# Side-chain replacements in a nanobody against a factor H binding protein

The target is a factor H binding protein domain-containing protein from Pasteurellaceae.

Target sequence: MKLFKLSLLTLSIGLLAACGSGGGSGDSSVPAGNNSSVNGNPTTDVSVKTDTKSIDLVAEQYKEQVKEAKRIQLADGTELELIDYPVGVVQKDVADGKVKGINLPYSVVGAWLPNNVKVDKEGVVIDPRVDQEDFDIFGLSTTKDQIPVSGVAQYNGYSLGAIASGKLQLNVDFGNKTVDGKLYERKFDNGQNLPDIILTKGVITQGAENIKEKDVMAFGGVATYKGVNGIYSGAFMGPNAEEVVGAVGSEEHGIYEAFAGQRGDIKQ

Starting nanobody sequence: QLQLVESGGGLVQAGGSLRLSCTASGSRRVMGWFRQGPGKEREFVAYIRLGRGRTYYADSVKGRFTISRDNAKNTLYLQMNSLKSEDTAVYYCAAAIFPLFVNAVWGKGTRVTVSS

Predicted starting complex, target first:
Amino acid sequence: MKLFKLSLLTLSIGLLAACGSGGGSGDSSVPAGNNSSVNGNPTTDVSVKTDTKSIDLVAEQYKEQVKEAKRIQLADGTELELIDYPVGVVQKDVADGKVKGINLPYSVVGAWLPNNVKVDKEGVVIDPRVDQEDFDIFGLSTTKDQIPVSGVAQYNGYSLGAIASGKLQLNVDFGNKTVDGKLYERKFDNGQNLPDIILTKGVITQGAENIKEKDVMAFGGVATYKGVNGIYSGAFMGPNAEEVVGAVGSEEHGIYEAFAGQRGDIKQ
Amino acid sequence: QLQLVESGGGLVQAGGSLRLSCTASGSRRVMGWFRQGPGKEREFVAYIRLGRGRTYYADSVKGRFTISRDNAKNTLYLQMNSLKSEDTAVYYCAAAIFPLFVNAVWGKGTRVTVSS
Repeated sequence: MKLFKLSLLTLSIGLLAACGSGGGSGDSSVPAGNNSSVNGNPTTDVSVKTDTKSIDLVAEQYKEQVKEAKRIQLADGTELELIDYPVGVVQKDVADGKVKGINLPYSVVGAWLPNNVKVDKEGVVIDPRVDQEDFDIFGLSTTKDQIPVSGVAQYNGYSLGAIASGKLQLNVDFGNKTVDGKLYERKFDNGQNLPDIILTKGVITQGAENIKEKDVMAFGGVATYKGVNGIYSGAFMGPNAEEVVGAVGSEEHGIYEAFAGQRGDIKQ
Repeated sequence: QLQLVESGGGLVQAGGSLRLSCTASGSRRVMGWFRQGPGKEREFVAYIRLGRGRTYYADSVKGRFTISRDNAKNTLYLQMNSLKSEDTAVYYCAAAIFPLFVNAVWGKGTRVTVSS
């Protein structure tokens, strides 16, 4: 039985798309390998095997679908099986940058990021290479029949972008179909603190215009950063909306950051 | 506030061609074309990513339609060849920060009518 599949773009036709990097606080249990953390978030280099595997957090009936959805082909022909790596930020060095992602049990969001991104003293991106960033999403999306119809929950996780990494907190009210939250503890690559990005009250929607699946449960709203508006958008992932993935952007401040998080308990 | 304005729609004979344009007052990481035929839901046609210009097409238009973008002019194009009566619709330009087009900005649309 095939329950759920996020049908997103394949990366096999070129270099893995540029993306933002970041992260949040989750118990990623990243015991071995190159764990040097940029911006304080635990980071696993995918060239190093670990004992902790995100597939072990996937319910048995969905493991085969997740395995297929989280197999990623890089431009050089290398395949990454992200099910074999811990929850949290994952990376691989590539020419002129890094491939980075946020690896969750049912999903991953990631892209290519240039190294040594130029910013001004206010943290505004002035490096034209960031215009090449694209986020890709892989995993099992939550369908209309799967999303909770009542209760509230908090999602916690990571954020990443070309200049910053941080943490996600997203509050969801399934009954009222609203969301709000923040990207917080954001740090520039050198460890300098950056202000929060506020995800103001937004809405849960059905029928995001996914090119492969119209039954994606999604959300979006207005974001604010340093008093200036941007937007955020995302999707619920997993057969019980266990995860969220998304992005936030503000052209005025040069902000483009991905985020992903795992759901806590639903409280009625 | 981002604004999108479509143009280039019209009446065309089956087998003919049209080129749609969408002028944007700013940019987003993803731009695309959608269409809504009479009595139908809006459906995906094609999108292009700002970055490396990756393109994606609905199966119904692959090989016949080409999406492209002029980044210097903030203008999105849809070249439509080998038009069929099934292509009759209002065509909408959309822009978003995420490939799912959640919380997208939409244009007002331009009508394309394909006559037999």

All structures and effects on binding come from computational prediction, and none is measured.

## Step 1: R29→G and I97→A

Binder R29 hydrogen-bonds to the backbone of target V130 and E133 and rests against Y256. Binder I97 lies against target I231, Y232, A247 and V248, and its backbone hydrogen-bonds to Y256.

With both shortened, predicted binding is sharply reduced, and the starting design remains the incumbent. The variant cannot be placed reliably on the target. Lost polar and hydrophobic contacts are a plausible cause, but the two effects cannot be separated.

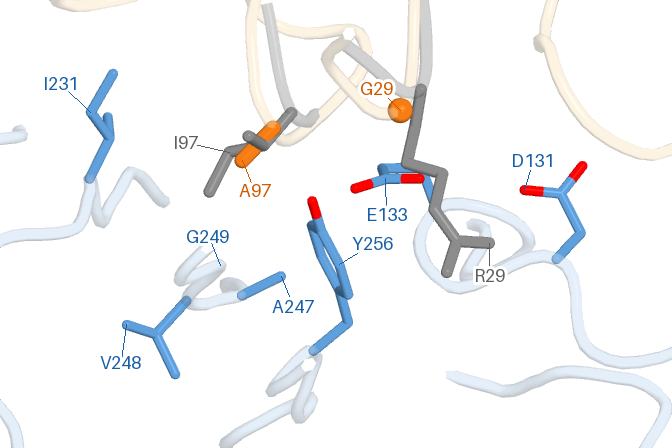
R29→G and I97→A near target E133, I231, A247 and Y256, with old side chains gray, new ones orange and target residues blue. These views use one predicted model apiece and draw its polar contacts as dashes; the description keeps to bonds found in a majority of the models.

## Step 2: R54→K and P99→N

Binder R54 forms salt bridges with target D134 and D136, while binder P99 only grazes target F135.

The variant outperforms the starting design in silico and becomes the incumbent. K54 gives up the salt bridges and merely brushes target Q73, whereas N99 hydrogen-bonds to the backbone of target I137. The binder shifts, trading some V102 contacts for others, including a salt bridge from its R42 to target E209. Asparagine can donate hydrogen bonds where proline cannot, which may contribute to the gain.

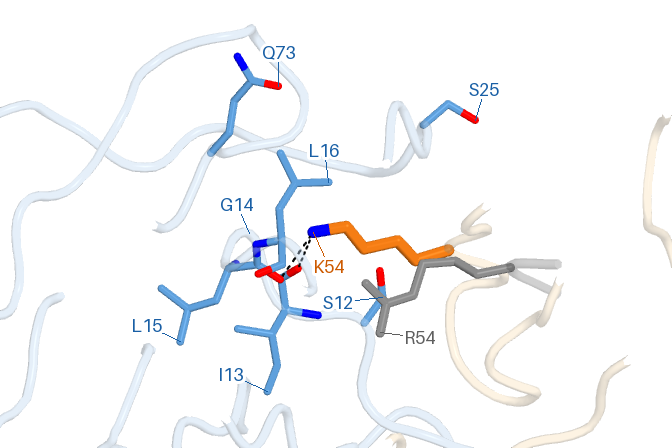
R54→K, with target S12, L15, S25 and Q73.

## Step 3: L50→W and R52→S

Binder L50 has no stable target contact. Binder R52 lies against target W112 and Q132 and pairs with the charge of target D27.

By the model, this variant is far less likely to bind, and it is dropped. W50 finds no steady partner, S52 only skims target D131, and binder R28, R29 and N103 lose contacts. Serine probably lacks the reach and charge needed here, although the bulky tryptophan may also disturb the loop.

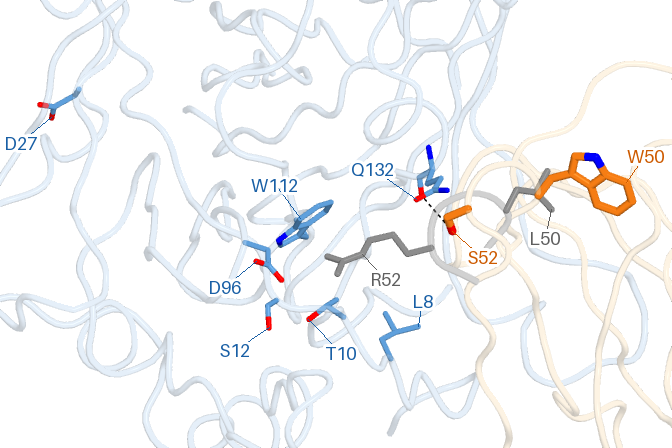
L50→W and R52→S, with target D27, W112 and Q132.

## Step 4: I97→L

In the incumbent, binder I97 covers a largely hydrophobic patch of target strands: I231, Y232, S233, A247 and V248.

This single replacement is predicted to strengthen binding and is carried forward. L97 keeps these contacts, except S233, and retains the backbone hydrogen bond to target Y256. The contacts alone do not explain the gain. Leucine branches farther from the backbone and may fit the patch more comfortably.

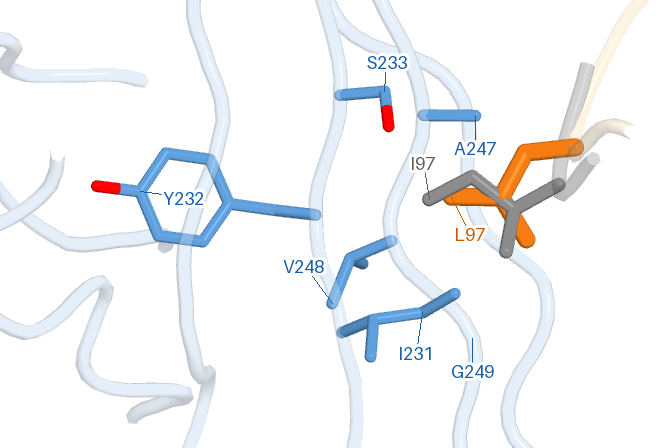
I97→L beside target I231, Y232, A247 and V248.

## Step 5: F98→V and N103→Y

Binder F98 lies across target I137, S233, G234, G246 and A247. Binder N103 hydrogen-bonds to target T205 and touches S233.

The pair underperforms in silico and is not retained. V98 reaches only target I137, while Y103 exchanges the hydrogen bond for contact with target V203, F219, G220 and S233. Valine probably leaves bare a glycine-rich surface that suits a flat ring, though either replacement could be responsible.

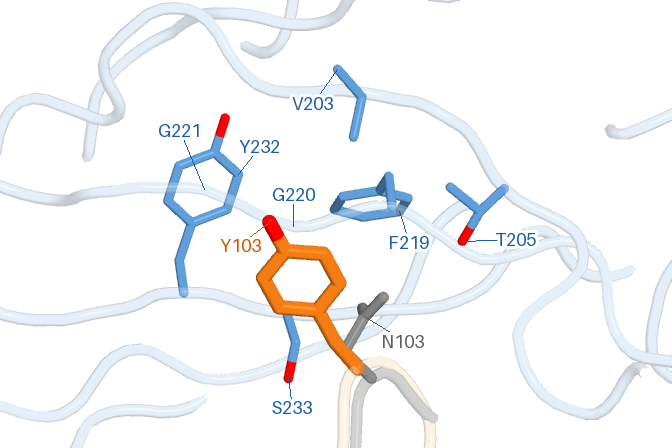
N103→Y among target V203, T205, F219, G220 and S233.

## Step 6: R52→P and F98→W

Binder R52 now contacts target W112 and Q132, and binder F98 occupies the surface around target G234 and G246.

The variant is predicted to bind more weakly, so the incumbent stands. W98 preserves the phenylalanine's contacts and adds hydrogen bonding to target S233, while P52 touches target D134 instead of W112 and Q132. Proline may cost useful contacts or constrain the loop, so tryptophan's own effect remains unknown.

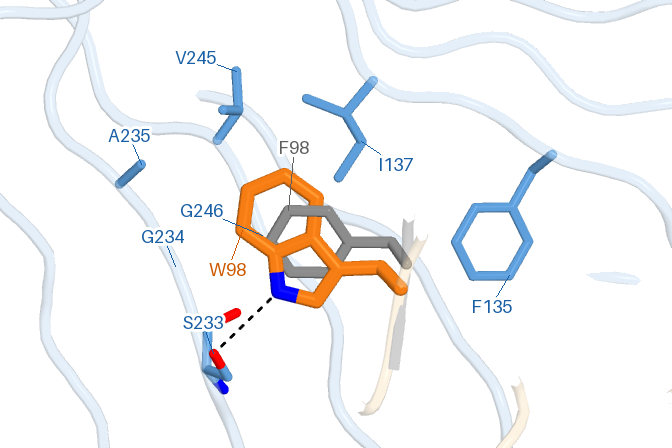
F98→W against target I137, S233, G234 and G246.

## Step 7: R49→K and L100→M

Binder R49 touches target D134, forms a salt bridge with D136 and hydrogen-bonds to the F135 backbone. Binder L100 contacts only target I137.

Predicted binding is improved, and both replacements enter the incumbent. K49 keeps the salt bridge but loses the hydrogen bond. M100 extends from target I137 to A235 and M237. Wider hydrophobic coverage by the flexible methionine is a likely explanation, although this step does not isolate it.

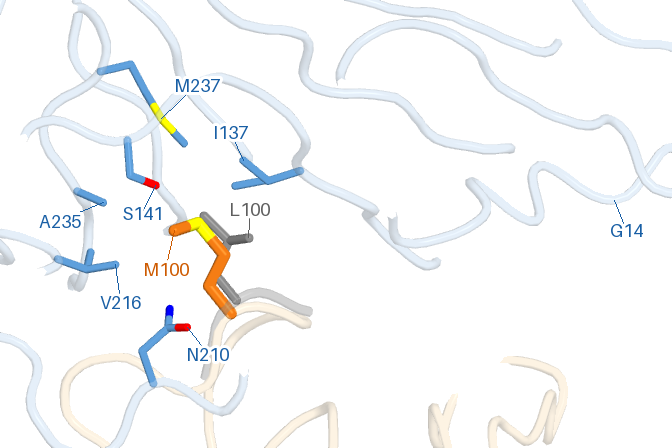
L100→M near target I137, A235 and M237.

## Step 8: K49→R and N99→F

Binder K49 touches target D134 and pairs with D136. Binder N99 also meets target D136 and hydrogen-bonds to the I137 backbone.

Together, the replacements are predicted to weaken binding greatly and are discarded. R49 bridges both target aspartates, but F99 loses the hydrogen bond and meets target S12, while binder M100 leaves target I137 and M237. Because earlier incumbents carry R49, the large nonpolar ring at position 99 is the likelier cause.

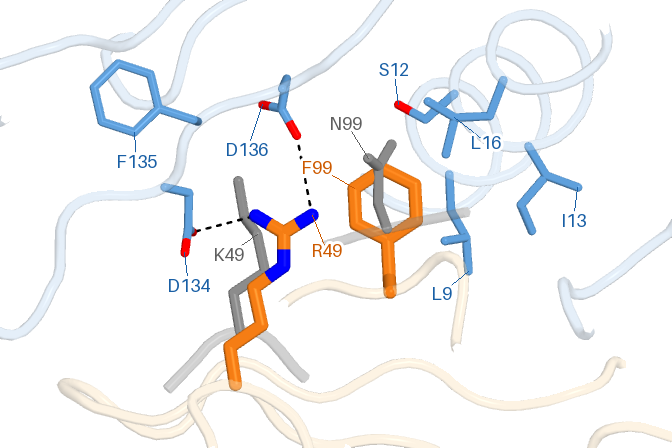
K49→R and N99→F, with target S12, D134, F135 and D136.

## Step 9: L50→V

Binder L50 makes only glancing contact with target D131.

Predicted binding is essentially unchanged, and the incumbent keeps leucine. V50 has no persistent target contact, which suggests that this position contributes little directly to the interface.

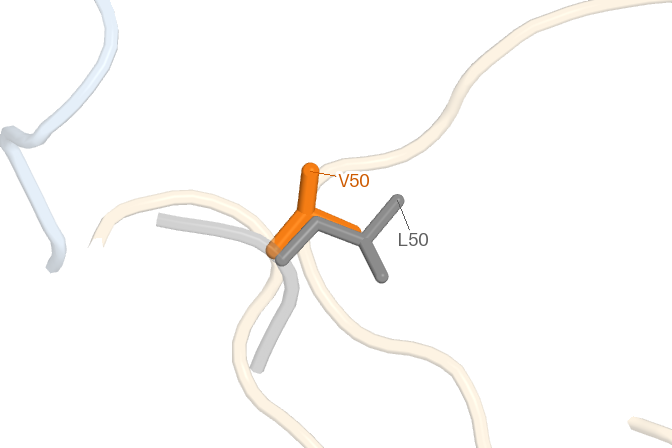
L50→V, with no target residue close enough to be drawn.

## Step 10: R52→N and M100→F

Binder R52 rests on target W112 and Q132, and binder M100 spans target I137, A235 and M237.

This variant underperforms by a wide margin in silico and is set aside. N52 scarcely reaches target D134, and F100 keeps target A235 and M237 but not I137. Binder N99 and N103 also lose contacts. Removing R52 again accompanies a decline, although the rigid ring at position 100 may share responsibility.

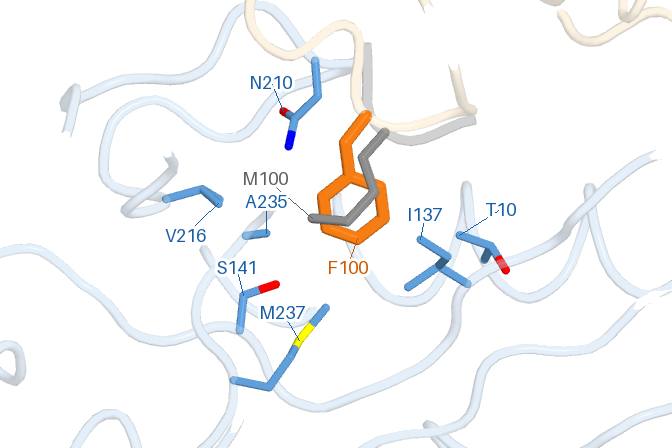
M100→F near target I137, A235 and M237.

## Step 11: K54→R

Binder K54 has no lasting target contact, and this replacement restores the starting residue.

By the model, the variant is about as likely to bind as the incumbent, which retains lysine. R54 regains its salt bridges with target D134 and D136, while binder M100 loses target I137. The cost of removing water from the charges may offset their attraction. The result also hints that the gain in step 2 comes mainly from P99→N.

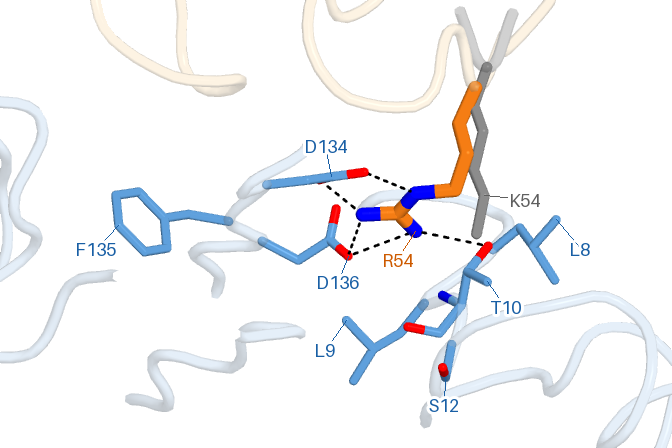
K54→R beside target D134, F135 and D136.

## Step 12: S27→D and L97→G

Binder S27 lightly touches target E251, while binder L97 covers target I231, Y232, A247 and V248.

Predicted binding is greatly reduced, and neither replacement is kept. Binder D27 has no steady partner, and G97 retains only the backbone hydrogen bond to target Y256. As in step 1, uncovering the hydrophobic patch is a probable cause. Repulsion between the new aspartate and target E251 may add to it.

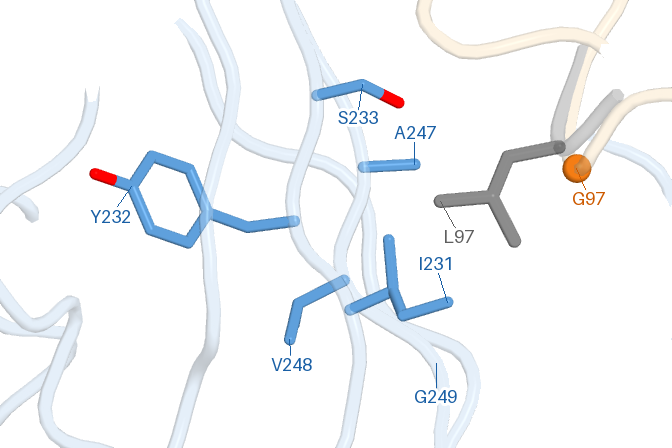
L97→G beside target I231, Y232, A247 and V248.

## Step 13: L97→F

Binder L97, on the same hydrophobic patch, is here replaced alone.

The variant is predicted to bind more weakly, so leucine stays. F97 holds target I231, A247 and the hydrogen bond to Y256, but loses Y232 and V248. The patch appears to select for shape, since the larger ring covers less of it.

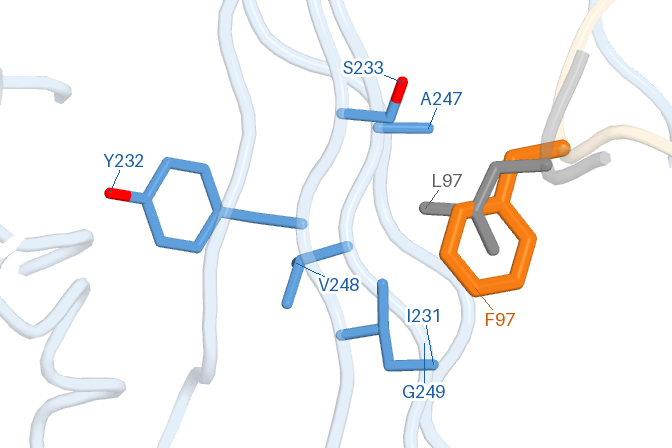
L97→F beside target I231, Y232, A247 and V248.

## Step 14: N99→Q

Binder N99 lies against target D136 and hydrogen-bonds to the I137 backbone.

The variant performs about as well as the incumbent in silico and is not adopted. Q99 preserves both interactions and also rests against target I137. An amide of either length seems able to serve here.

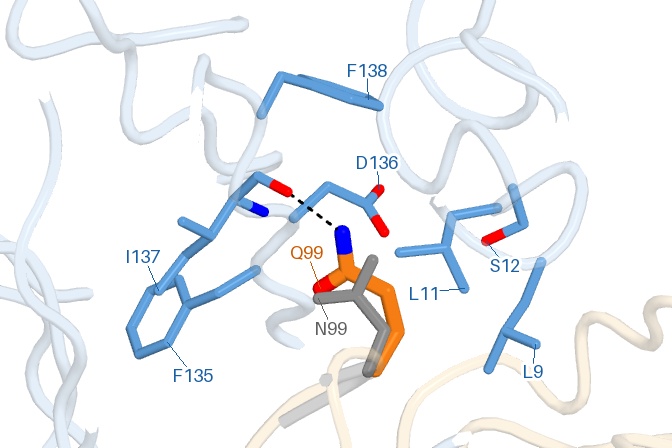
N99→Q near target D136, I137 and F138.

## Final design

The best design is the incumbent from step 7, carrying R49→K, R54→K, I97→L, P99→N and L100→M. It is predicted to bind much more tightly than the starting nanobody, and its interface is modelled with confidence.

Final sequence: QLQLVESGGGLVQAGGSLRLSCTASGSRRVMGWFRQGPGKEREFVAYIKLGRGKTYYADSVKGRFTISRDNAKNTLYLQMNSLKSEDTAVYYCAAALFNMFVNAVWGKGTRVTVSS

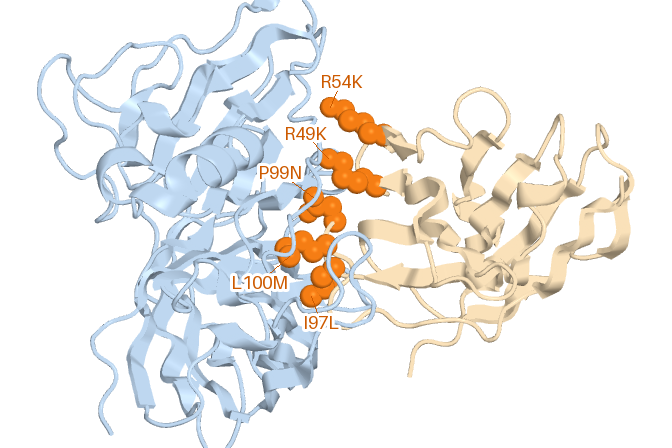
The final complex, with the target pale blue, the binder pale orange and side chains that differ from the start as orange spheres.

## What the predictions favor

The predictions favor a binder whose residues 97 to 100 fit closely against the target's strands. Position 97 suits a branched aliphatic side chain on target I231, Y232, A247 and V248, with leucine ahead of isoleucine and phenylalanine in direct comparisons. Evidence mostly from paired replacements supports phenylalanine at 98 over target G234 and G246, an amide at 99 for the target I137 backbone, and methionine at 100 reaching target A235 and M237.

Outside this loop, every incumbent keeps binder R29, a positive charge at 49 facing target D134 and D136, and R52, which finally rests on target W112 and Q132. Their individual contributions are not isolated. Conservative replacements at binder positions 50 and 54 make little difference, even when they add salt bridges.

The predictions argue against an aromatic ring at 97 and, less directly, against shrinking 29, 97 or 98, placing phenylalanine at 99 or 100, or giving up arginine at 52.